# Shaping an antibody against an acyl-CoA thioesterase

Our starting design is an antibody Fv directed at an acyl-CoA thioesterase from Bacteroidia. All structures and binding effects here are model predictions, not experimental findings.

Target: MMKFNHSLPVQIRFNDTDPAQHVNNSVYQEYLDLGRLAYFRKVMGRTMVFNDLSLVIASIKIDFFKPVLLSDRIRVETRITTLGNKSLEMVQQVVRAGEEEPCAVGTTVLVCFDYRHQRSEVIPERWREKINRFEGAV

Starting design: VH: QVQLVQSGAEVKKPGSSVKVSCKASGGLDSDVAVGWVRQAPGQGLEWMGVIFLIVNFADYPQRFQGRVTITADESTATAYMELRSLRSDDTAVYYCAREKVYITSDDYEYYWGQGTLVTVSS VL: DIQMTQSPSSLSASVGDRVTITCRASDMYGYFLNWYQHKPGEAPKLLIYSAIFLYTGVPSRFSGSGSGTDFTLTINNLQPEDFATYYCQQDIWQPPSFGGGTKVEIK

A model of the two together, with the target as the first chain:
């Protein structure tokens, strides 16, 4: 069982679901986006949202283990698992309130990217330090 | 369906380089990643690196840093792996593999090239 | 780097047998472990992704289980085409890494 130090409750909306009240698989990425944004705001402050340097999604893989229903209460848990030179890997899971086993698990490769010069950049040392403090040295 | 067709077998001398190509029949757009794996005779599979096309970012294991360069050309739908300063222990079958950068467990697509034998001998 | 230890390194089995292959990661947790089948002269074939999901076209006699650091590939009712080398691979920590392989041979 992976340990997560960050959690965000997420509200399921009616339009997230199909007629059987199952959350559409396409919507899970939106939940993960919310969790990822909240994670970076908590761990690095608002620098990710208000700075010109961006972490760009290079890939994302989502595995669906159990359906999520409109009536469920869910949270998104987020952790960085690898902190590379210009990239990082993040694992997130969607979990029902009161449960530990995930409904869905996502992995994301994020690349530190300079949109002005259209190239990857080394992850700033201050970000690296804050991530390591929060996750216990990745 | 996507098919990955790799360049033909090569015989190389130690100290030279090799560049293996991997052409995707369905195109090679920005929503894919192309990875490279090799297998030396009698050995297991070994990861060599990956390129993420959306950001044109290649990443390599430490043991290949400085010796390998992975690139892609979207206009020709072709990825390349170049391995420099060849040694006899680089003799192996080299495979490319292509994966979408957004993947779900109910829509998983993963394709392999047929392999390219590279023989390094004096 | 995360080391993946497979066991056994080889095994002998008969058609119809149930075989179990294990994979242990040196320092990882998660569900993101893949299983590949590899035969000489062919590209590797993905069997199981994310520990438990069967890849498209893979027979249901293959199954994966486990979490954390300990994972298992099970082949029920072994068929002649299943004699091959099997590799686990983790892809949650960079770089991705493969186990040493388990060769399944005919008894």
């Amino acid at each position: 069982m992976m340990k997560f130090n960050h959690s965000l409750p997420v509200q399921i909306r009616f339009n997230d679901t199909d007629p059987a009240q199952h959350v559409n698989n396409s919507v899970y990425q939106e939940y993960l986006d919310l969790g990822r944004l909240a994670y970076f705001r908590k761990v690095m402050g608002r620098t990710m949202v208000f700075n010109d340097l961006s972490l760009v999604i290079a890939s994302i893989k989502i595995d669906f283990f159990k359906p999520v229903l409109l009536s469920d209460r869910i949270r998104v848990e987020t952790r960085i698992t690898t902190l590379g030179n210009k990239s990082l890997e993040m694992v997130q899971q969607v979990v029902r309130a009161g449960e530990e086993e995930p409904c869905a698990v996502g992995t994301t490769v994020l690349v530190c990217f300079d949109y002005r010069h259209q190239r990857s950049e080394v992850i700033p040392e201050r970000w690296r330090e804050k991530i390591n403090r929060f996750e216990g040295a990745v | 369906q996507v098919q990955l067709v790799q360049s033909g077998a090569e015989v190389k001398k130690p100290g030279s380089s090799v560049k293996v190509s991997c052409k995707a029949s369905g195109g090679l757009d920005s929503d894919v990643a192309v990875g490279w794996v090799r297998q030396a005779p009698g050995q297991g599979l070994e990861w060599m690196g990956v390129i993420f096309l959306i950001v044109n970012f290649a990443d390599y294991p430490q043991r290949f840093q400085g010796r390998v360069t992975i690139t892609a050309d979207e206009s020709t739908a072709t990825a390349y792996m170049e391995l420099r300063s060849l040694r006899s222990d680089d003799t192996a079958v080299y495979y490319c593999a292509r994966e979408k950068v957004y993947i779900t467990s109910d829509d998983y697509e993963y394709y392999w090239g047929q392999g390219t034998l590279v023989t390094v001998s004096s | 780097d995360i080391q993946m230890t497979q066991s056994p390194s080889s095994l002998s089995a008969s058609v119809g047998d149930r075989v179990t292959i294990t994979c242990r990661a040196s320092d990882m947790y998660g569900y993101f472990l893949n299983w590949y089948q590899h035969k000489p002269g062919e590209a590797p074939k993905l069997l199981i992704y994310s520990a438990i999901f069967l890849y498209t076209g893979v027979p249901s006699r293959f199954s994966g289980s486990g979490s954390g650091t300990d994972f298992t590939l099970t082949i029920n009712n072994l068929q002649p085409e299943d004699f091959a080398t099997y590799y686990c691979q983790q892809d949650i920590w960079q770089p991705p890494s493969f186990g040493g392989g388990t060769k399944v041979e005919i008894k």

The prefixes H: and L: mark the antibody's heavy and light chains, each numbered sequentially; unprefixed residues belong to the target.

CDR-H3 runs alongside a target strand, making backbone hydrogen bonds to Ile60 and Ile62. CDR-H2 lies against Ala58, Val109 and Val111, while the light chain reaches Lys61, Asp63, Phe65 and Glu89. Each round is compared with the baseline, the best design so far.

## Round 1: L:Trp93Lys

In CDR-L3, L:Trp93 rests against Thr81. With L:Trp93Lys introduced, predicted affinity rises, and the variant becomes the baseline.

The lysine lies against Thr82 instead. Elsewhere, H:Glu99 gains a salt bridge to Lys61, and H:Tyr108 loses contact with that residue. A flexible, charged side chain may suit these polar threonines better than a large ring does.

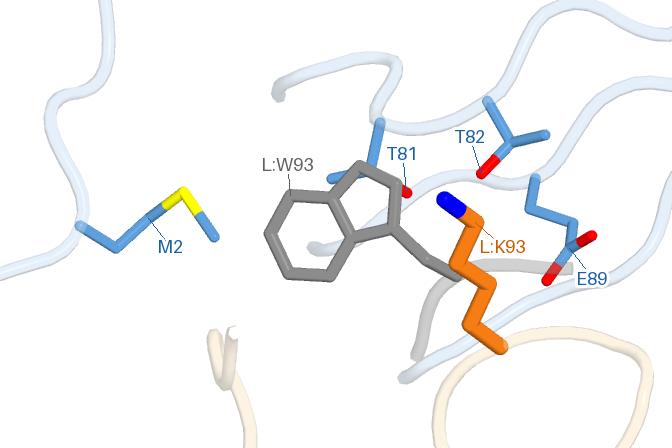
L:Trp93Lys near Thr81, Thr82 and Glu89, with the old side chain gray, the new one orange and target residues blue. These views use one predicted model apiece and draw its polar contacts as dashes; some don't hold up in repeat predictions, and the text doesn't count them.

## Round 2: L:Phe32Asp and L:Ile92Gln

L:Phe32 in CDR-L1 covers Lys61, Ile62, Asp63 and Thr107, while L:Ile92 in CDR-L3 grazes Glu89 and Thr107. Adding these substitutions should make binding much weaker, so the baseline stays.

The variant cannot be placed reliably on the target. Aspartate might be repelled by Asp63, but the glutamine could equally be responsible.

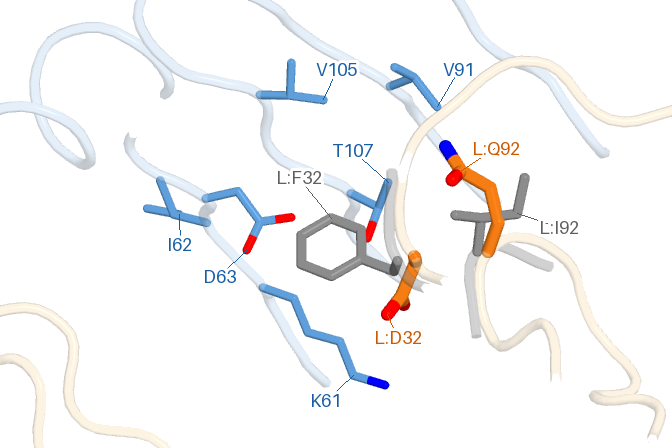
L:Phe32Asp and L:Ile92Gln overlaid on the baseline pose, near Lys61, Asp63 and Thr107.

## Round 3: H:Ile54Gly and L:Phe32Ser

H:Ile54 in CDR-H2 touches Ala58, and L:Phe32 spans Lys61 to Asp63 and Thr107. The variant carrying glycine and serine here gains predicted affinity, and both are kept.

The glycine makes no lasting contact, and the serine only brushes Lys61. H:Tyr108 returns to Lys61, the H:Glu99 salt bridge disappears, and H:Val55 leaves Val56 and Phe113. These mostly lost contacts do not explain the gain, although neither large side chain appears essential.

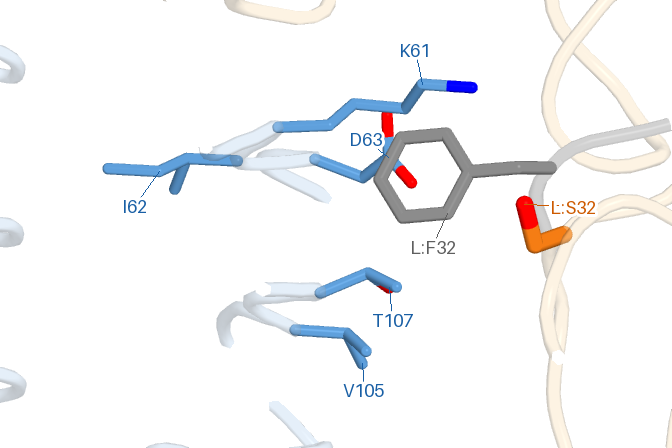
L:Phe32Ser beside Lys61, Asp63 and Thr107.

## Round 4: L:Gln94Thr

L:Gln94 in CDR-L3 lies against Glu89 and forms a backbone hydrogen bond with it. With L:Gln94Thr, the binder is expected to bind far less tightly, and the baseline stands.

No dependable pose emerges. In this background, a shorter, branched side chain may disturb how the loop meets Glu89.

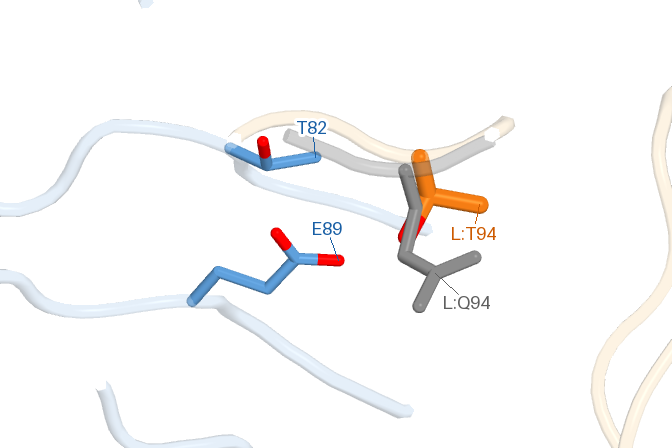
L:Gln94Thr overlaid on the baseline pose, near Thr82 and Glu89.

## Round 5: H:Phe57Ser and L:Ser50Gly

H:Phe57 in CDR-H2 sits against Lys86, Ser87 and Val111, and L:Ser50 in CDR-L2 hydrogen-bonds to Asp63. With both substitutions introduced, predicted affinity falls sharply, so neither is kept.

The binding geometry becomes uncertain. Losing the ring's nonpolar surface, the serine's hydroxyl, or both could account for this.

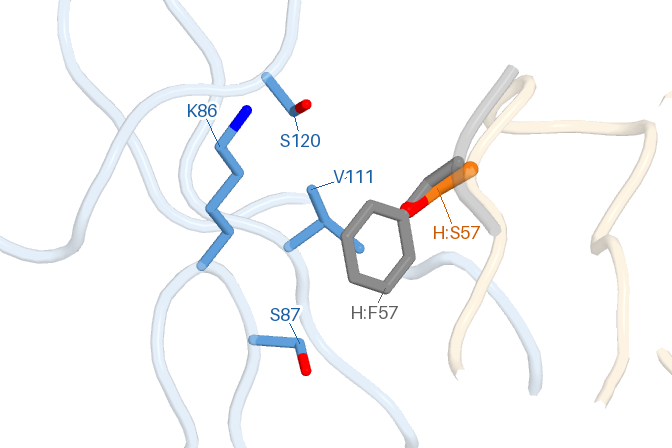
H:Phe57Ser overlaid on the baseline pose, near Lys86, Ser87 and Val111.

## Round 6: L:Ser32Asn and L:Gln94Thr

L:Ser32 has only a light contact with Lys61, while L:Gln94 engages Glu89. Adding this pair should make binding much weaker, and the baseline is unchanged.

The model finds no convincing placement. Since L:Gln94Thr alone has the same effect, we learn only that asparagine does not rescue it.

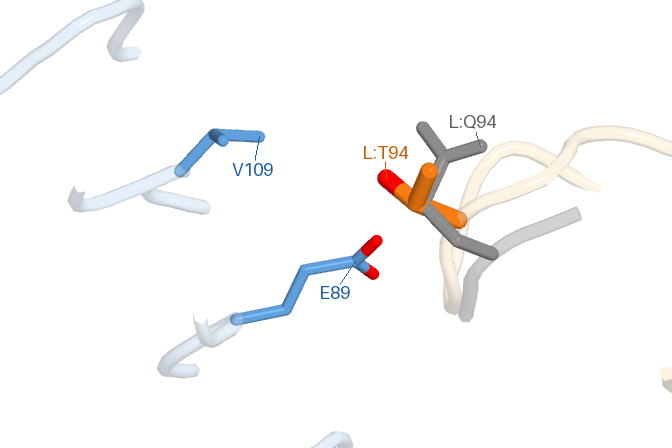
L:Gln94Thr overlaid on the baseline pose, with Glu89 and Val109.

## Round 7: H:Phe57Arg, H:Tyr102Ser, H:Thr104Leu and L:Lys93His

H:Phe57 meets Lys86, Ser87 and Val111. In CDR-H3, H:Tyr102 touches Ile60 and H:Thr104 touches Phe64, while L:Lys93 now rests on Thr81. This variant loses much of its predicted affinity and is set aside.

Its pose is unresolved. Two aromatic rings disappear and arginine brings positive charge near Lys86, but these possible causes cannot be separated.

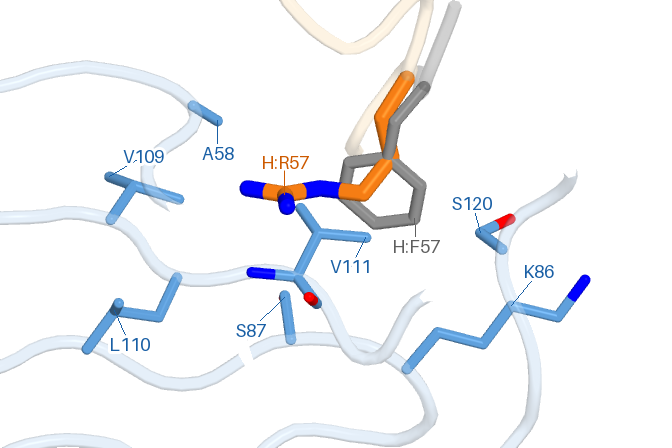
H:Phe57Arg overlaid on the baseline pose, near Lys86, Ser87 and Val111.

## Round 8: H:Phe57Gln

Here only H:Phe57, the partner of Lys86, Ser87 and Val111, changes. With glutamine in its place, the binder is expected to bind far less tightly, so phenylalanine stays.

Again there is no trustworthy pose, but this time the substitution is isolated. A broad ring probably covers Val111 and the hydrocarbon part of Lys86 in a way that glutamine, serine and arginine cannot.

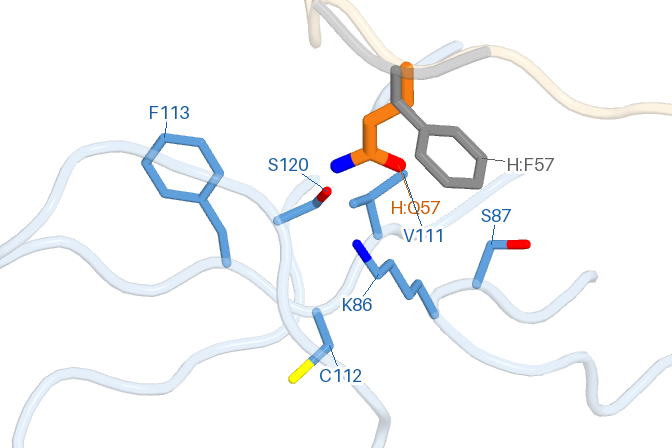
H:Phe57Gln overlaid on the baseline pose, near Lys86, Val111 and Phe113.

## Round 9: H:Phe52Gly and H:Thr104Phe

H:Phe52 in CDR-H2 covers Ala58, Ser59 and Val109, and H:Thr104 adjoins Phe64. With these substitutions introduced, predicted affinity drops steeply, and both are discarded.

The complex cannot be modelled with confidence. Glycine may leave a gap over the small target residues, or the new ring may crowd Phe64.

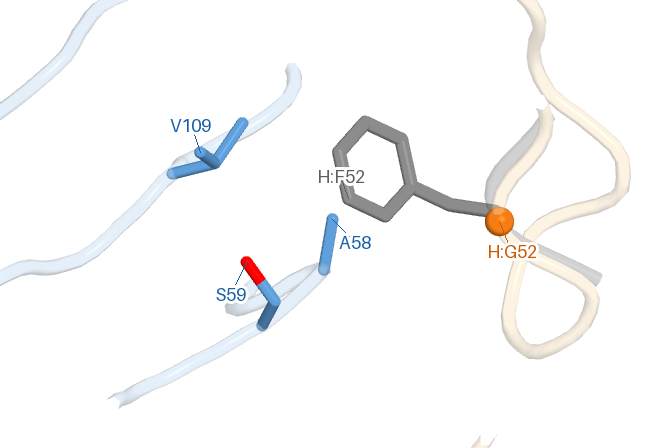
H:Phe52Gly overlaid on the baseline pose, near Ala58, Ser59 and Val109.

## Round 10: L:Ser50Leu and L:Asp91Tyr

L:Ser50 hydrogen-bonds to Asp63, and L:Asp91 in CDR-L3 skims Lys61. Adding leucine and tyrosine should make binding much weaker, so the baseline holds.

Leucine still touches Asp63 but cannot supply the hydroxyl's hydrogen bond, and tyrosine lies against Lys61. Elsewhere, H:Asp106 loses Phe64, H:Tyr108 loses Lys61 and L:Ile52 loses Phe65. Together, the bulkier side chains seem to displace their neighbours from this charged patch.

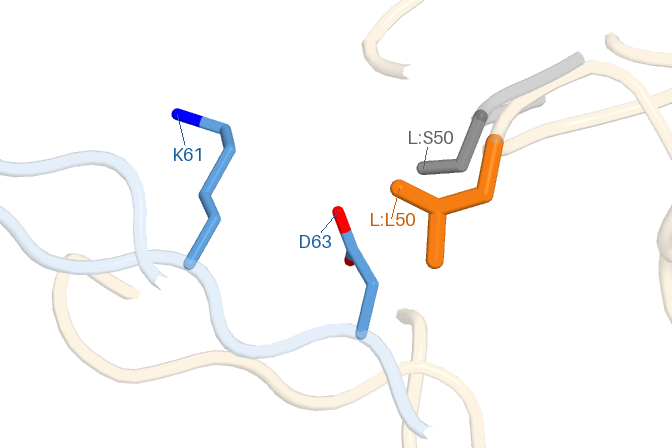
L:Ser50Leu beside Lys61 and Asp63.

## Round 11: H:Ile103Thr, L:Tyr29Ile, L:Lys93His and L:Gln94Thr

H:Ile103 pairs its backbone with Ile60 and Ile62 and touches Lys61. L:Tyr29 in CDR-L1 meets Met2, L:Lys93 meets Thr81, and L:Gln94 meets Glu89. The variant suffers a large loss of predicted affinity and is dropped.

No reliable arrangement is found. L:Gln94Thr could suffice to explain this, leaving the other substitutions hard to judge.

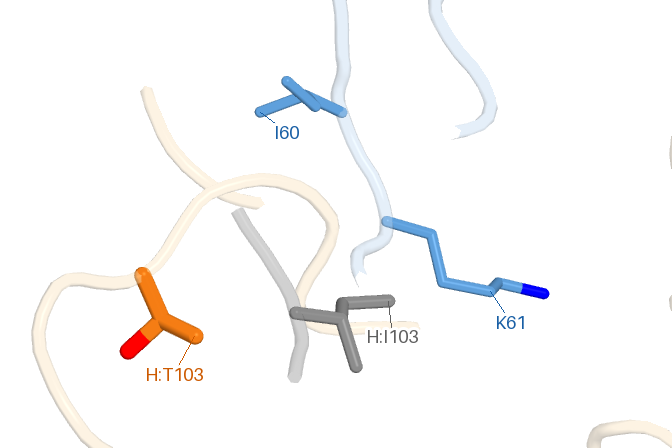
H:Ile103Thr overlaid on the baseline pose, near Ile60 and Lys61.

## Round 12: H:Val101Thr, L:Ser32Asp, L:Phe53Trp and L:Lys93Thr

H:Val101 touches Ser59 and pairs its backbone with Ile60. L:Ser32 grazes Lys61, L:Phe53 in CDR-L2 contacts Phe65, and L:Lys93 contacts Thr81. With these substitutions, the binder is expected to bind far less tightly, and none is retained.

The pose is indeterminate. As in round 2, an aspartate is placed near Asp63, which suggests repulsion without establishing it.

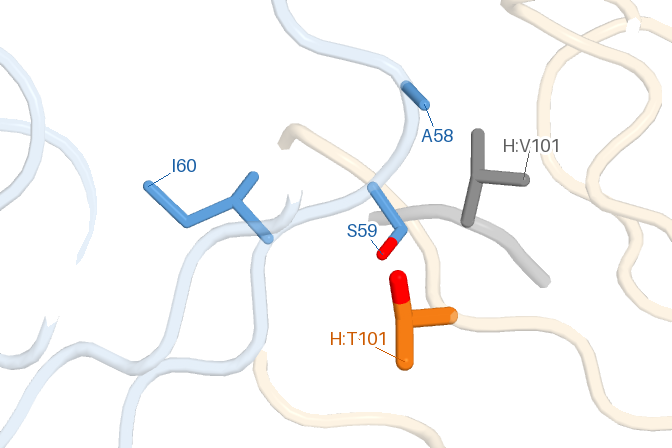
H:Val101Thr overlaid on the baseline pose, near Ala58, Ser59 and Ile60.

## Round 13: H:Val55Ala, H:Phe57Ile, H:Thr104Lys and L:Ile52Met

H:Val55 rests on Ala58, H:Phe57 on Lys86, Ser87 and Val111, H:Thr104 on Phe64, and L:Ile52 on Phe65. With these substitutions introduced, predicted affinity falls sharply, and the baseline remains.

The variant has no well-defined pose. Isoleucine may be too compact to replace the ring despite being hydrophobic, though the accompanying changes prevent a firm conclusion.

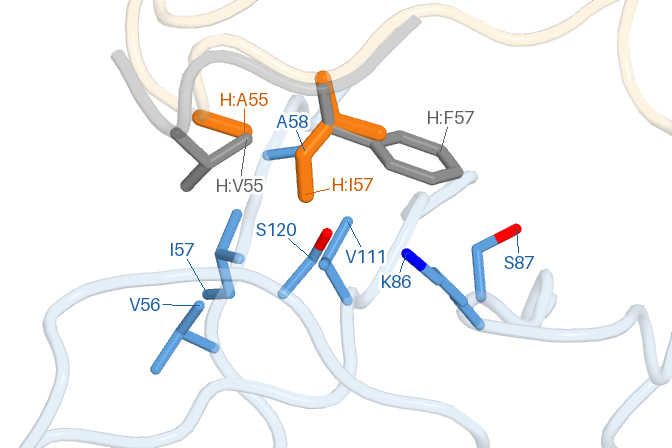
H:Phe57Ile and H:Val55Ala overlaid on the baseline pose, near Ala58, Lys86 and Val111.

## Round 14: H:Glu99Arg and L:Tyr29Phe

H:Glu99 in CDR-H3 has no persistent target contact, and L:Tyr29 lies against Met2. Adding this pair should make binding tighter, and the variant becomes the baseline.

The arginine just reaches Ser59, and the phenylalanine only brushes Met2. Such faint contacts leave the improvement unexplained.

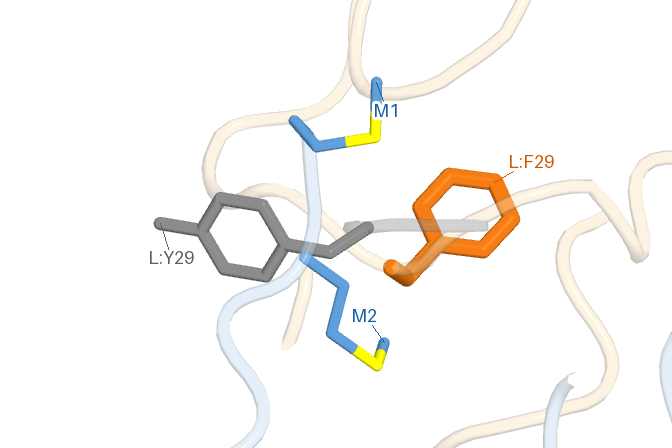
L:Tyr29Phe near Met1 and Met2.

## Round 15: H:Val101Thr, H:Ile103Ser, L:Ile92Val and L:Gln94Thr

H:Val101 and H:Ile103 pair with the target strand and touch Ser59 and Lys61, respectively. L:Ile92 now contacts Val91 and Thr107, and L:Gln94 hydrogen-bonds to Glu89. The variant gains predicted affinity, and all four substitutions are kept.

H:Thr101 and H:Ser103 preserve the strand pairing, which relies on backbone atoms, although the serine gives up Lys61. L:Val92 retains Thr107 but not Val91, and L:Thr94 hydrogen-bonds to Glu89 through both backbone and side chain. H:Tyr102 gains Gln29, while L:Met28 loses Met2.

No single substitution can take the credit. L:Gln94Thr is strongly unfavorable alone in round 4, so its effect seems to depend on context, perhaps including the smaller L:Val92 nearby.

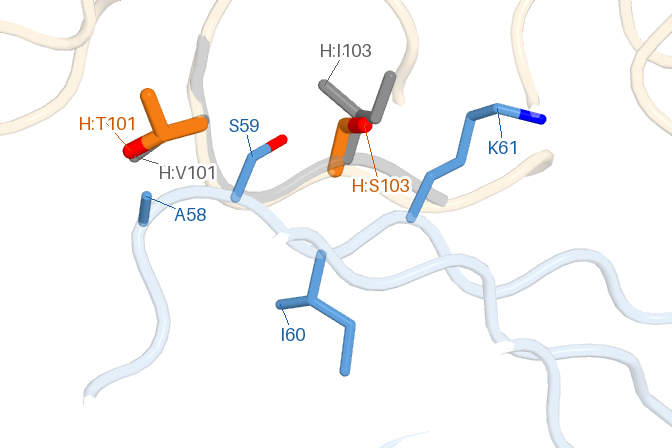
H:Ile103Ser and H:Val101Thr beside Ser59, Ile60 and Lys61.

## What the target wants

The best design overall combines the substitutions from rounds 1, 3, 14 and 15. It has a confidently modelled interface and is predicted to bind far better than the start.

Final design: VH: QVQLVQSGAEVKKPGSSVKVSCKASGGLDSDVAVGWVRQAPGQGLEWMGVIFLGVNFADYPQRFQGRVTITADESTATAYMELRSLRSDDTAVYYCARRKTYSTSDDYEYYWGQGTLVTVSS VL: DIQMTQSPSSLSASVGDRVTITCRASDMFGYSLNWYQHKPGEAPKLLIYSAIFLYTGVPSRFSGSGSGTDFTLTINNLQPEDFATYYCQQDVKTPPSFGGGTKVEIK

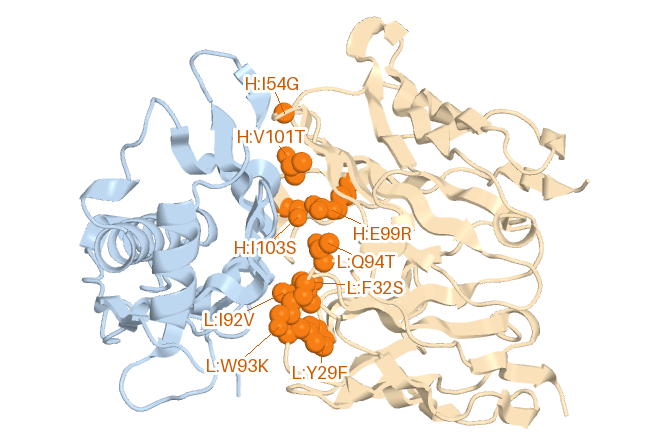
The final complex, with the target pale blue, the binder pale orange and side chains that differ from the start as orange spheres.

The predictions favor a CDR-H3 whose backbone pairs with Ile60 and Ile62 through H:101, H:103 and H:105, where small hydroxyl-bearing side chains fit. They also favor aromatic cover of the neighbouring surface. The clearest case is H:Phe57 over Lys86, Ser87 and Val111, with less direct support for H:Phe52 over Ala58 and Val109. L:Tyr31, L:Ile52 and L:Phe53 supply nonpolar contact with Phe65.

Around Lys61 and Asp63, the favored design uses small hydrogen-bonding residues, L:Ser32 and L:Ser50. Lysine is preferred to tryptophan at L:93, and Glu89 takes a polar partner at L:94, with threonine succeeding only alongside other changes.

Above all, the predictions argue against removing the H:Phe57 ring. More tentatively, they discourage aspartate at L:32, added bulk at L:50 and L:91 together, and larger side chains at H:104.